# Side-chain swaps in a minibinder against a Desulfovibrio HPt domain-containing protein

The target was an HPt domain-containing protein from Desulfovibrio.

Target sequence: MEYLDYRATLKRLMNDVEFVGELYTTFLDTYDTRINHILELMDACAYDALWKEAHGLKGASGTINAARLQACALELEEAARAQDAEALRLLRPRFAEVCHETAAHIRQWLVTHGDADAQINGD

Starting binder sequence: EPRWREALRILRDELRELDNADFLREYFERIVDRIEDDGGESEERAIAILERFADTMPSYRASQ

All structures and binding effects described here came from prediction, not measurement.

## p.Arg45Glu and p.Tyr60Phe

With p.Arg45Glu and p.Tyr60Phe in binder helix 3, predicted affinity fell far below that of the starting baseline. Binder Arg45 had formed salt bridges with target Asp16 and Glu18 and rested on target Phe19, whereas binder Tyr60 had no stable partner. The variant could not be placed reliably on the target. Repulsion between the new glutamate and those acids was a likely cause, although neither swap was tested alone.

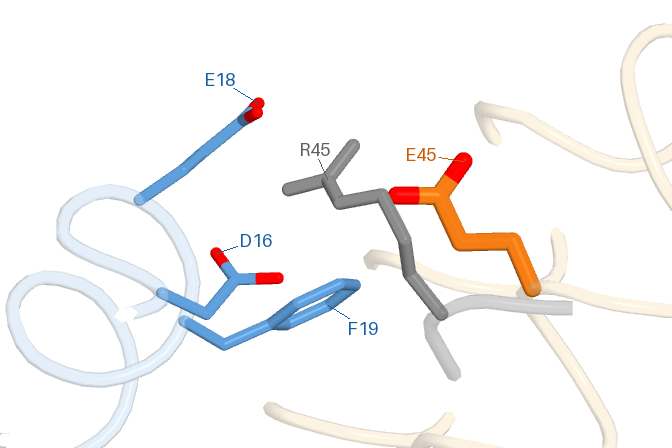
The p.Arg45Glu swap, with the old side chain in gray, the new one in orange, and target Asp16, Glu18 and Phe19 in blue. In every panel, a dashed line is a polar contact in that particular model; the discussion ignores those that don't recur across predictions.

## p.Asp19Leu

The loop swap p.Asp19Leu was predicted to diminish binding greatly. Binder Asp19 had lain against target His55 and hydrogen-bonded to it, and with leucine no dependable complex emerged. A hydrocarbon side chain cannot make that bond, which may explain the loss.

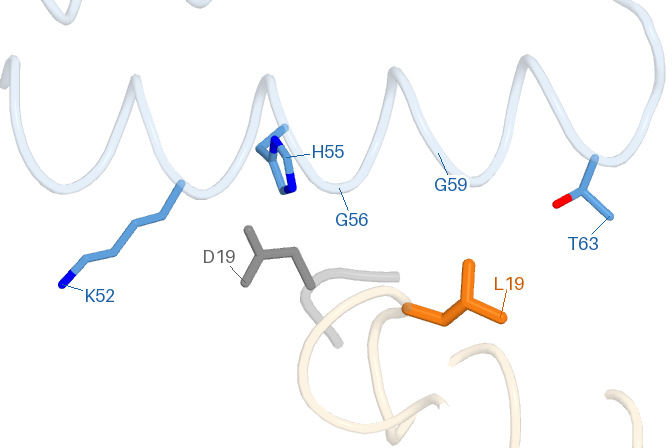
The p.Asp19Leu swap near target Lys52, His55, Gly56, Gly59 and Thr63.

## p.Tyr27Leu

Predicted affinity fell steeply with p.Tyr27Leu in helix 2. The binder's tyrosine had fitted against target Glu22, Leu23 and Thr26 while hydrogen-bonding to the backbone of target Phe19. Leucine left the binding mode uncertain, probably because it offered neither the broad ring nor the hydroxyl.

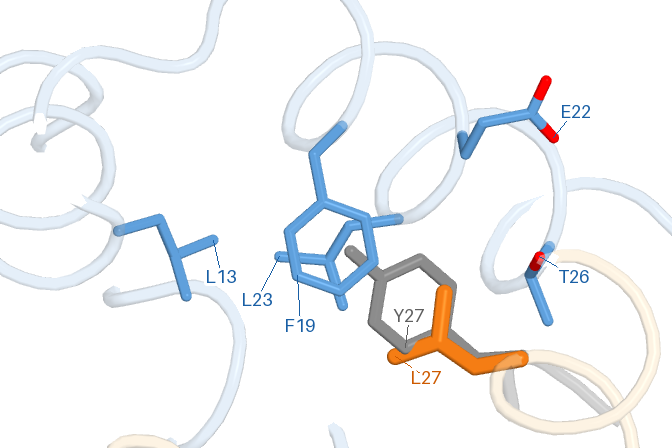
The p.Tyr27Leu swap among target Leu13, Phe19, Glu22, Leu23 and Thr26.

## p.Tyr27Leu and p.Asp55Ala

Pairing p.Tyr27Leu with p.Asp55Ala also brought a large fall in predicted affinity. Binder Asp55, in helix 3, had made no lasting target contact, and removing its charge did not restore a well-defined complex. Losing the tyrosine seemed sufficient to account for the result.

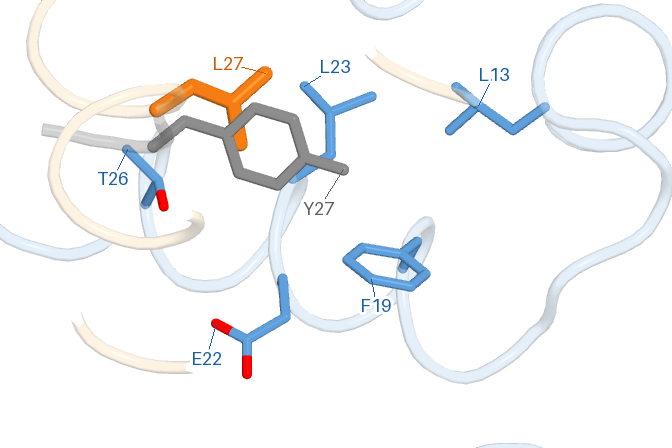
The p.Tyr27Leu swap in the double variant, with target Leu13, Phe19, Glu22, Leu23 and Thr26.

## p.Arg52Asp

The helix 3 charge reversal p.Arg52Asp was predicted to diminish binding sharply. Binder Arg52 had lain along target Arg12 and Met14; aspartate formed a salt bridge with the former but lost the latter. The binder shifted and found some new contacts, while its Phe23 left target Ile64 and its Tyr27 lost the bond to the target backbone. An attractive charge pair apparently could not repay the disturbed fit.

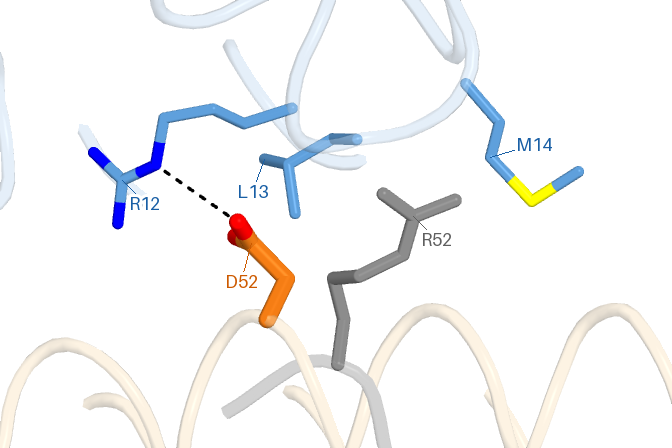
The p.Arg52Asp swap beside target Arg12, Leu13 and Met14.

## p.Arg52Lys and p.Tyr60Phe

When p.Arg52Lys was combined with p.Tyr60Phe, predicted affinity fell heavily, and the model settled on no clear arrangement. Of the two binder residues, only Arg52 had steadily touched the target. Lysine kept its charge but lacked its flat guanidinium group, a possible cause that this pair could not establish.

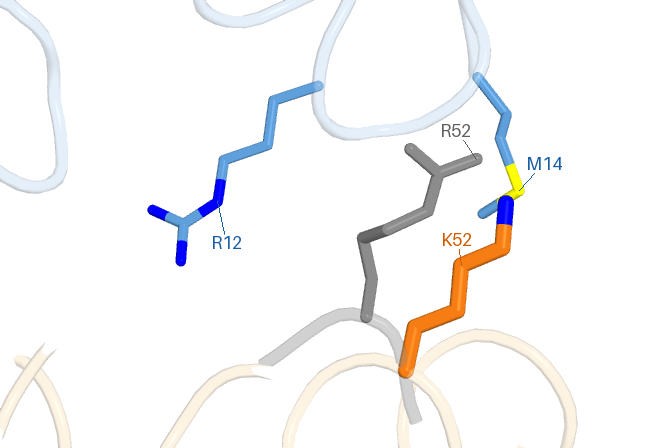
The p.Arg52Lys swap beside target Arg12 and Met14.

## p.Ala46Thr

A large fall in predicted affinity followed p.Ala46Thr in helix 3. Binder Ala46 had only grazed target Phe19, yet the variant had no trustworthy placement. The larger, beta-branched threonine may have crowded this spot or weakened the helix.

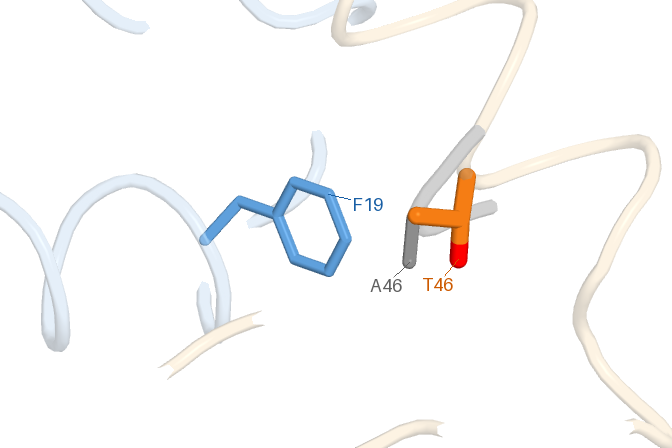
The p.Ala46Thr swap next to target Phe19.

## p.Phe53Tyr

Adding a hydroxyl through p.Phe53Tyr was predicted to diminish binding severely. Binder Phe53, in helix 3, had nestled against target Leu13 and Thr63, and tyrosine yielded no convincing complex. The site may have lacked room or a hydrogen-bond partner for the polar group.

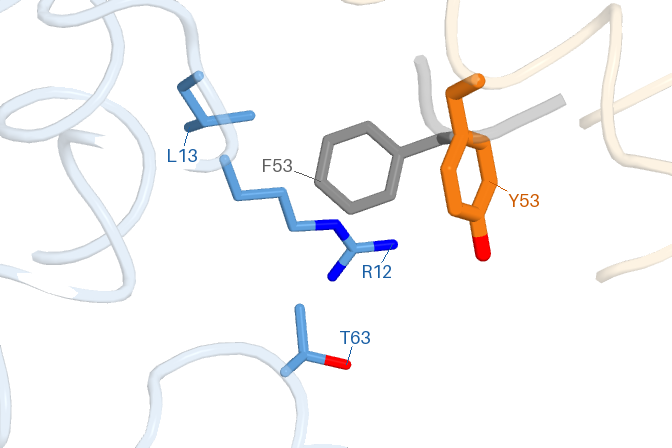
The p.Phe53Tyr swap with target Arg12, Leu13 and Thr63.

## p.Asn20Gly and p.Tyr60Phe

Predicted affinity rose with p.Asn20Gly and p.Tyr60Phe, and both swaps passed into the baseline. In the binder's loop, Asn20 had rested on target Gly59, whereas Gly20 used its backbone to hydrogen-bond with target Arg34. Binder Phe60 settled against target Gly62 and Thr63, contacts the tyrosine had lacked, and binder Leu24 also reached target Thr63.

Glycine may have allowed a more favorable loop shape, and the less polar ring may have been easier to bury. Because neither swap was made alone, the credit belonged to the pair.

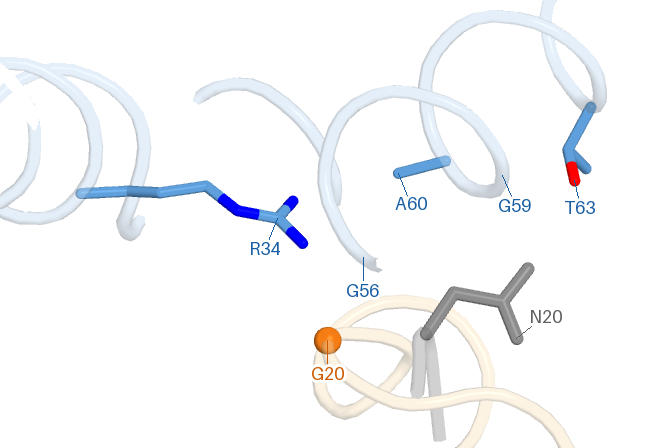
The p.Asn20Gly swap with target Arg34, Gly56, Gly59, Ala60 and Thr63.

## p.Ile31Glu and p.Ala46Arg

Against the new baseline, p.Ile31Glu and p.Ala46Arg were predicted to diminish binding greatly. Binder Ile31 in helix 2 and Ala46 in helix 3 had both pressed on target Phe19, and neither replacement kept a stable contact. The binder moved, and its Tyr27 lost both target Leu23 and the backbone bond. Charged groups probably suited this aromatic patch poorly, though their separate effects were unknown.

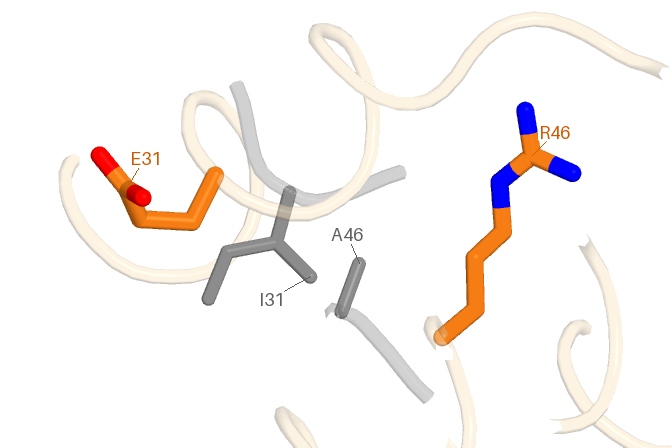
The binder swaps p.Ile31Glu and p.Ala46Arg, with no target residue near enough to draw.

## p.Glu26Ala

Shortening a helix 2 side chain with p.Glu26Ala made predicted affinity fall sharply. Binder Glu26 had leaned on target Thr26, which alanine scarcely reached, and binder Phe60 lost its contact with target Gly62. The glutamate had formed no salt bridge with the target, so its length may have been what mattered.

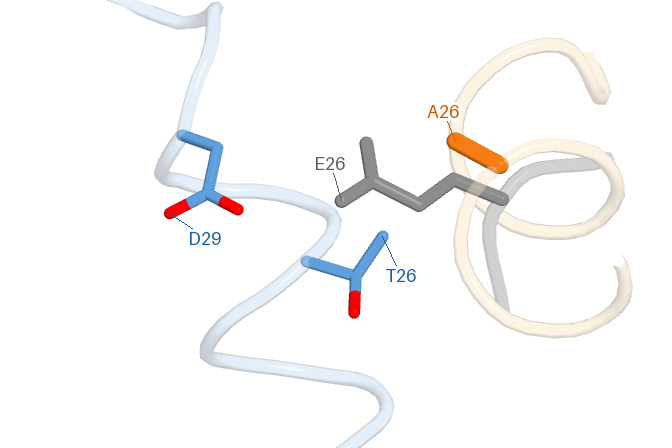
The p.Glu26Ala swap near target Thr26 and Asp29.

## p.Glu26Ser and p.Arg34Phe

The variant carrying p.Glu26Ser and p.Arg34Phe fell far below the baseline in predicted affinity. Binder Arg34, in helix 2, had formed salt bridges with target Glu18 and Glu22 and touched target Phe19. Phenylalanine could not pair with those acids, and serine was probably too short to cover target Thr26. Either swap could have contributed, and the modelled complex was too uncertain to interpret.

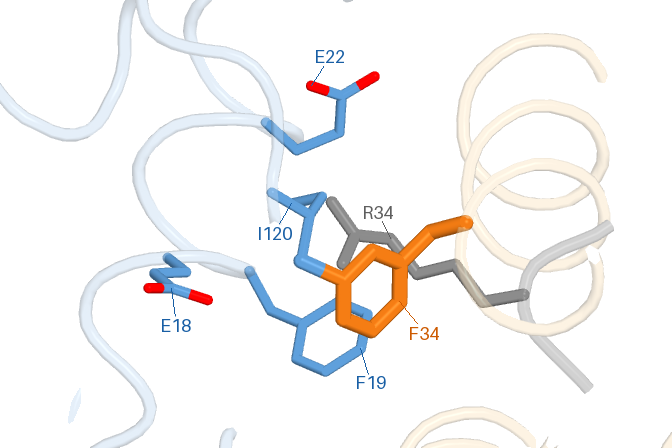
The p.Arg34Phe swap with target Glu18, Phe19, Glu22 and Ile120.

## p.Thr56Val

The helix 3 swap p.Thr56Val was predicted to boost binding greatly and joined the baseline. Threonine and valine alike only brushed target Arg12. Elsewhere, binder Arg30 gained packing against target Glu22, while binder Phe60 lost target Gly62. These small changes did not explain so large a gain. Exchanging a hydroxyl for a methyl group may have improved the binder's own packing.

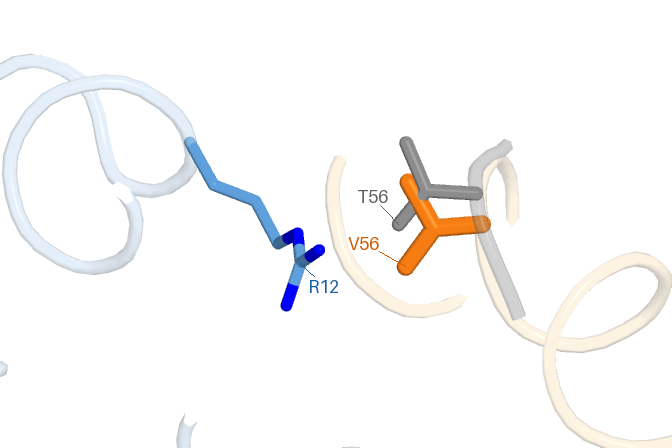
The p.Thr56Val swap near target Arg12.

## p.Ser59Ala

With p.Ser59Ala in helix 3, predicted affinity fell relative to the updated baseline. Neither side chain engaged the target consistently, although binder Tyr27 lost its packing against target Phe19. The contacts offered no direct explanation.

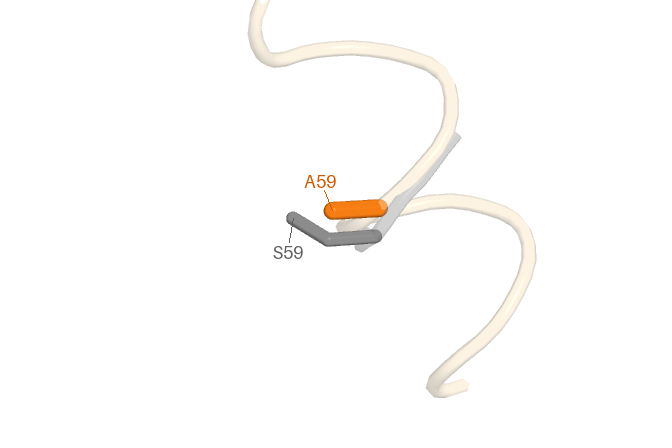
The binder swap p.Ser59Ala, with no target residue near enough to draw.

## p.Arg30Thr and p.Arg34Ser

Together, p.Arg30Thr and p.Arg34Ser in helix 2 were predicted to diminish binding drastically. Binder Arg30 had made salt bridges with target Glu22 and Asp29 and a hydrogen bond with target Thr26, while binder Arg34 had paired with target Glu18 and Glu22. No reliable docking remained, presumably because two short, neutral side chains could not complement this acidic surface.

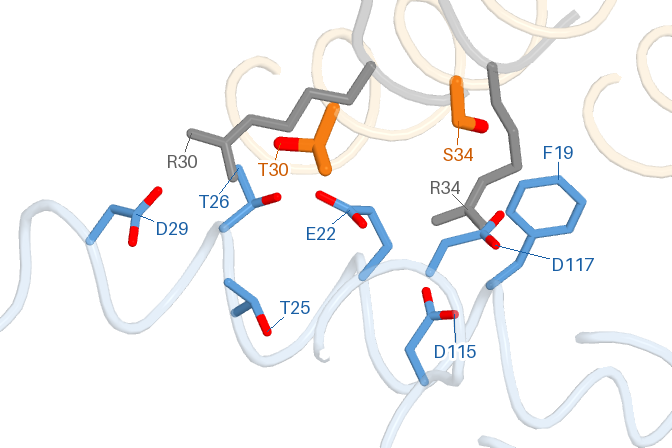
The p.Arg30Thr and p.Arg34Ser swaps with target residues including Phe19, Glu22, Thr26 and Asp29.

## p.Arg52Lys

On its own, p.Arg52Lys caused a steep fall in predicted affinity. In this baseline, binder Arg52 hydrogen-bonded to the backbone of target Arg12 and lay against target Met14. Lysine instead paired with target Asp16 and touched target Phe19. The binder shifted, losing contacts made by its Gly20, Leu24 and Glu26. Arginine's reach and hydrogen-bonding geometry thus seemed to matter beyond its charge.

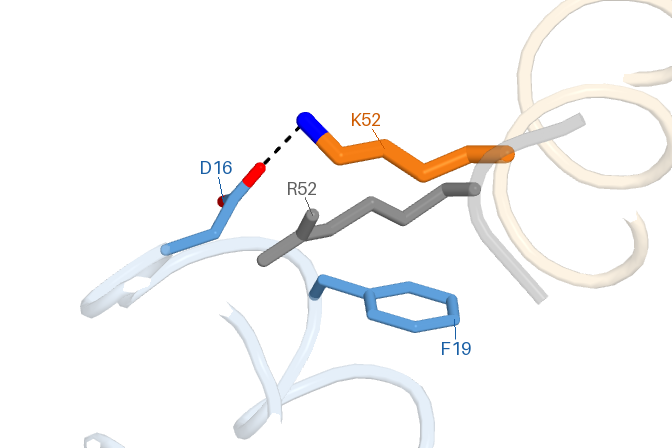
The p.Arg52Lys swap with target Asp16 and Phe19.

## p.Glu36Arg and p.Arg52Lys

Combining p.Glu36Arg with p.Arg52Lys was likewise predicted to diminish binding strongly. Binder position 36, in helix 2, had no regular target partner with either charge. Binder Lys52 kept target Met14 but again traded the backbone bond for a salt bridge with target Asp16, and binder Arg30 parted from target Glu22. Given its effect alone, the lysine was the likelier cause.

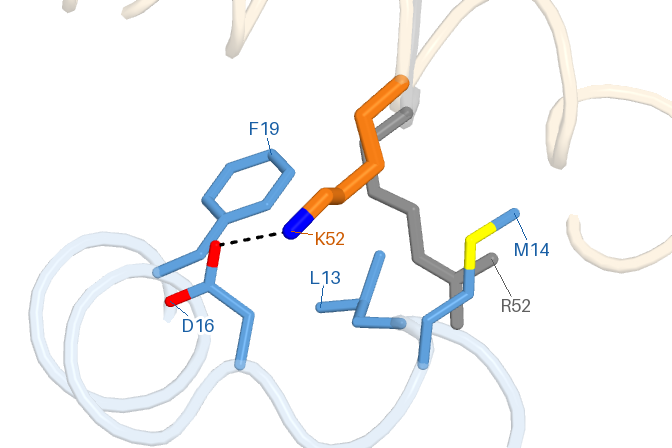
The p.Arg52Lys swap with target Leu13, Met14, Asp16 and Phe19.

## p.Ser59Ala and p.Ser63Ala

Predicted affinity fell a long way with p.Ser59Ala and p.Ser63Ala. Neither helix 3 position held a target contact before or after, but binder Asp19 lost its hydrogen bond to target His55 while binder Phe23 gained target Leu23. The fall exceeded that of p.Ser59Ala alone, suggesting an added, indirect cost from p.Ser63Ala.

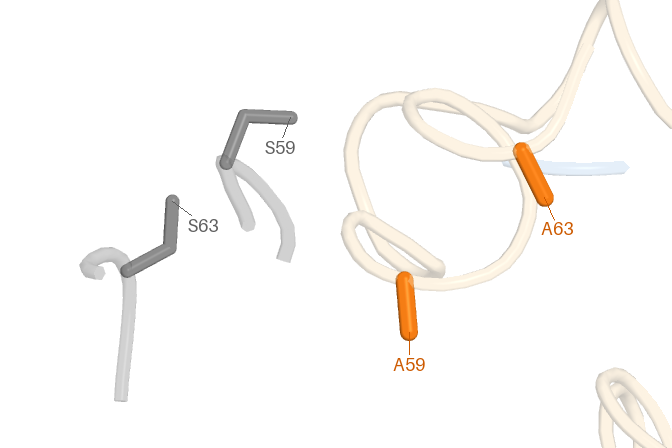
The binder swaps p.Ser59Ala and p.Ser63Ala, with no target residue near enough to draw.

## The resulting design

The best design carried p.Asn20Gly, p.Thr56Val and p.Tyr60Phe, and its predicted affinity stood far above that of the start.

Final binder sequence: EPRWREALRILRDELRELDGADFLREYFERIVDRIEDDGGESEERAIAILERFADVMPSFRASQ

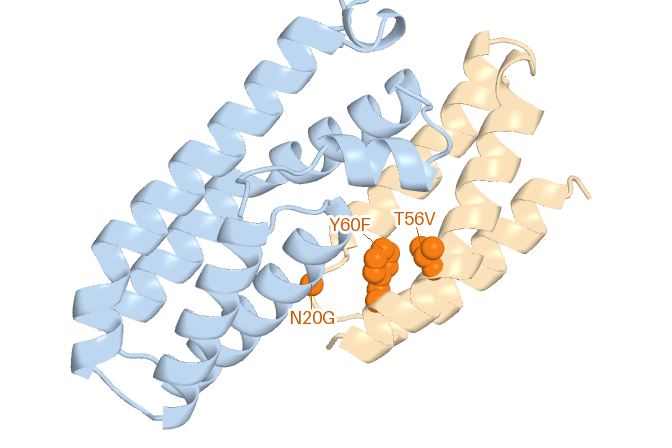
The whole final complex, with the target in pale blue, the binder in pale orange and the swapped side chains as orange spheres.

## What the target wanted from a binder

The predictions favored a nonpolar center bordered by arginines. Binder Phe23, Leu24, Ile31, Ala48, Ile49 and Phe53 covered a surface that included target Leu13, Met14, Phe19, Leu23, Phe27, Thr63 and Ile64. Binder Arg30, Arg34 and Arg45 met the acidic stretch of target Asp16, Glu18, Glu22 and Asp29.

They also favored binder Tyr27 and Arg52, each combining packing with a hydrogen bond to the target backbone, along with Asp19 facing target His55, the long Glu26 and the small Ala46. Valine was preferred at binder position 56, as were Gly20 and Phe60 taken together.

Swaps to avoid, by these predictions, included removing the interface arginines, putting charges at binder positions 31 and 46 together, and adding a hydroxyl to binder Phe53. Even lysine was no substitute for binder Arg52, and the binder's Ser59 and Ser63 were best retained despite lacking steady target contacts.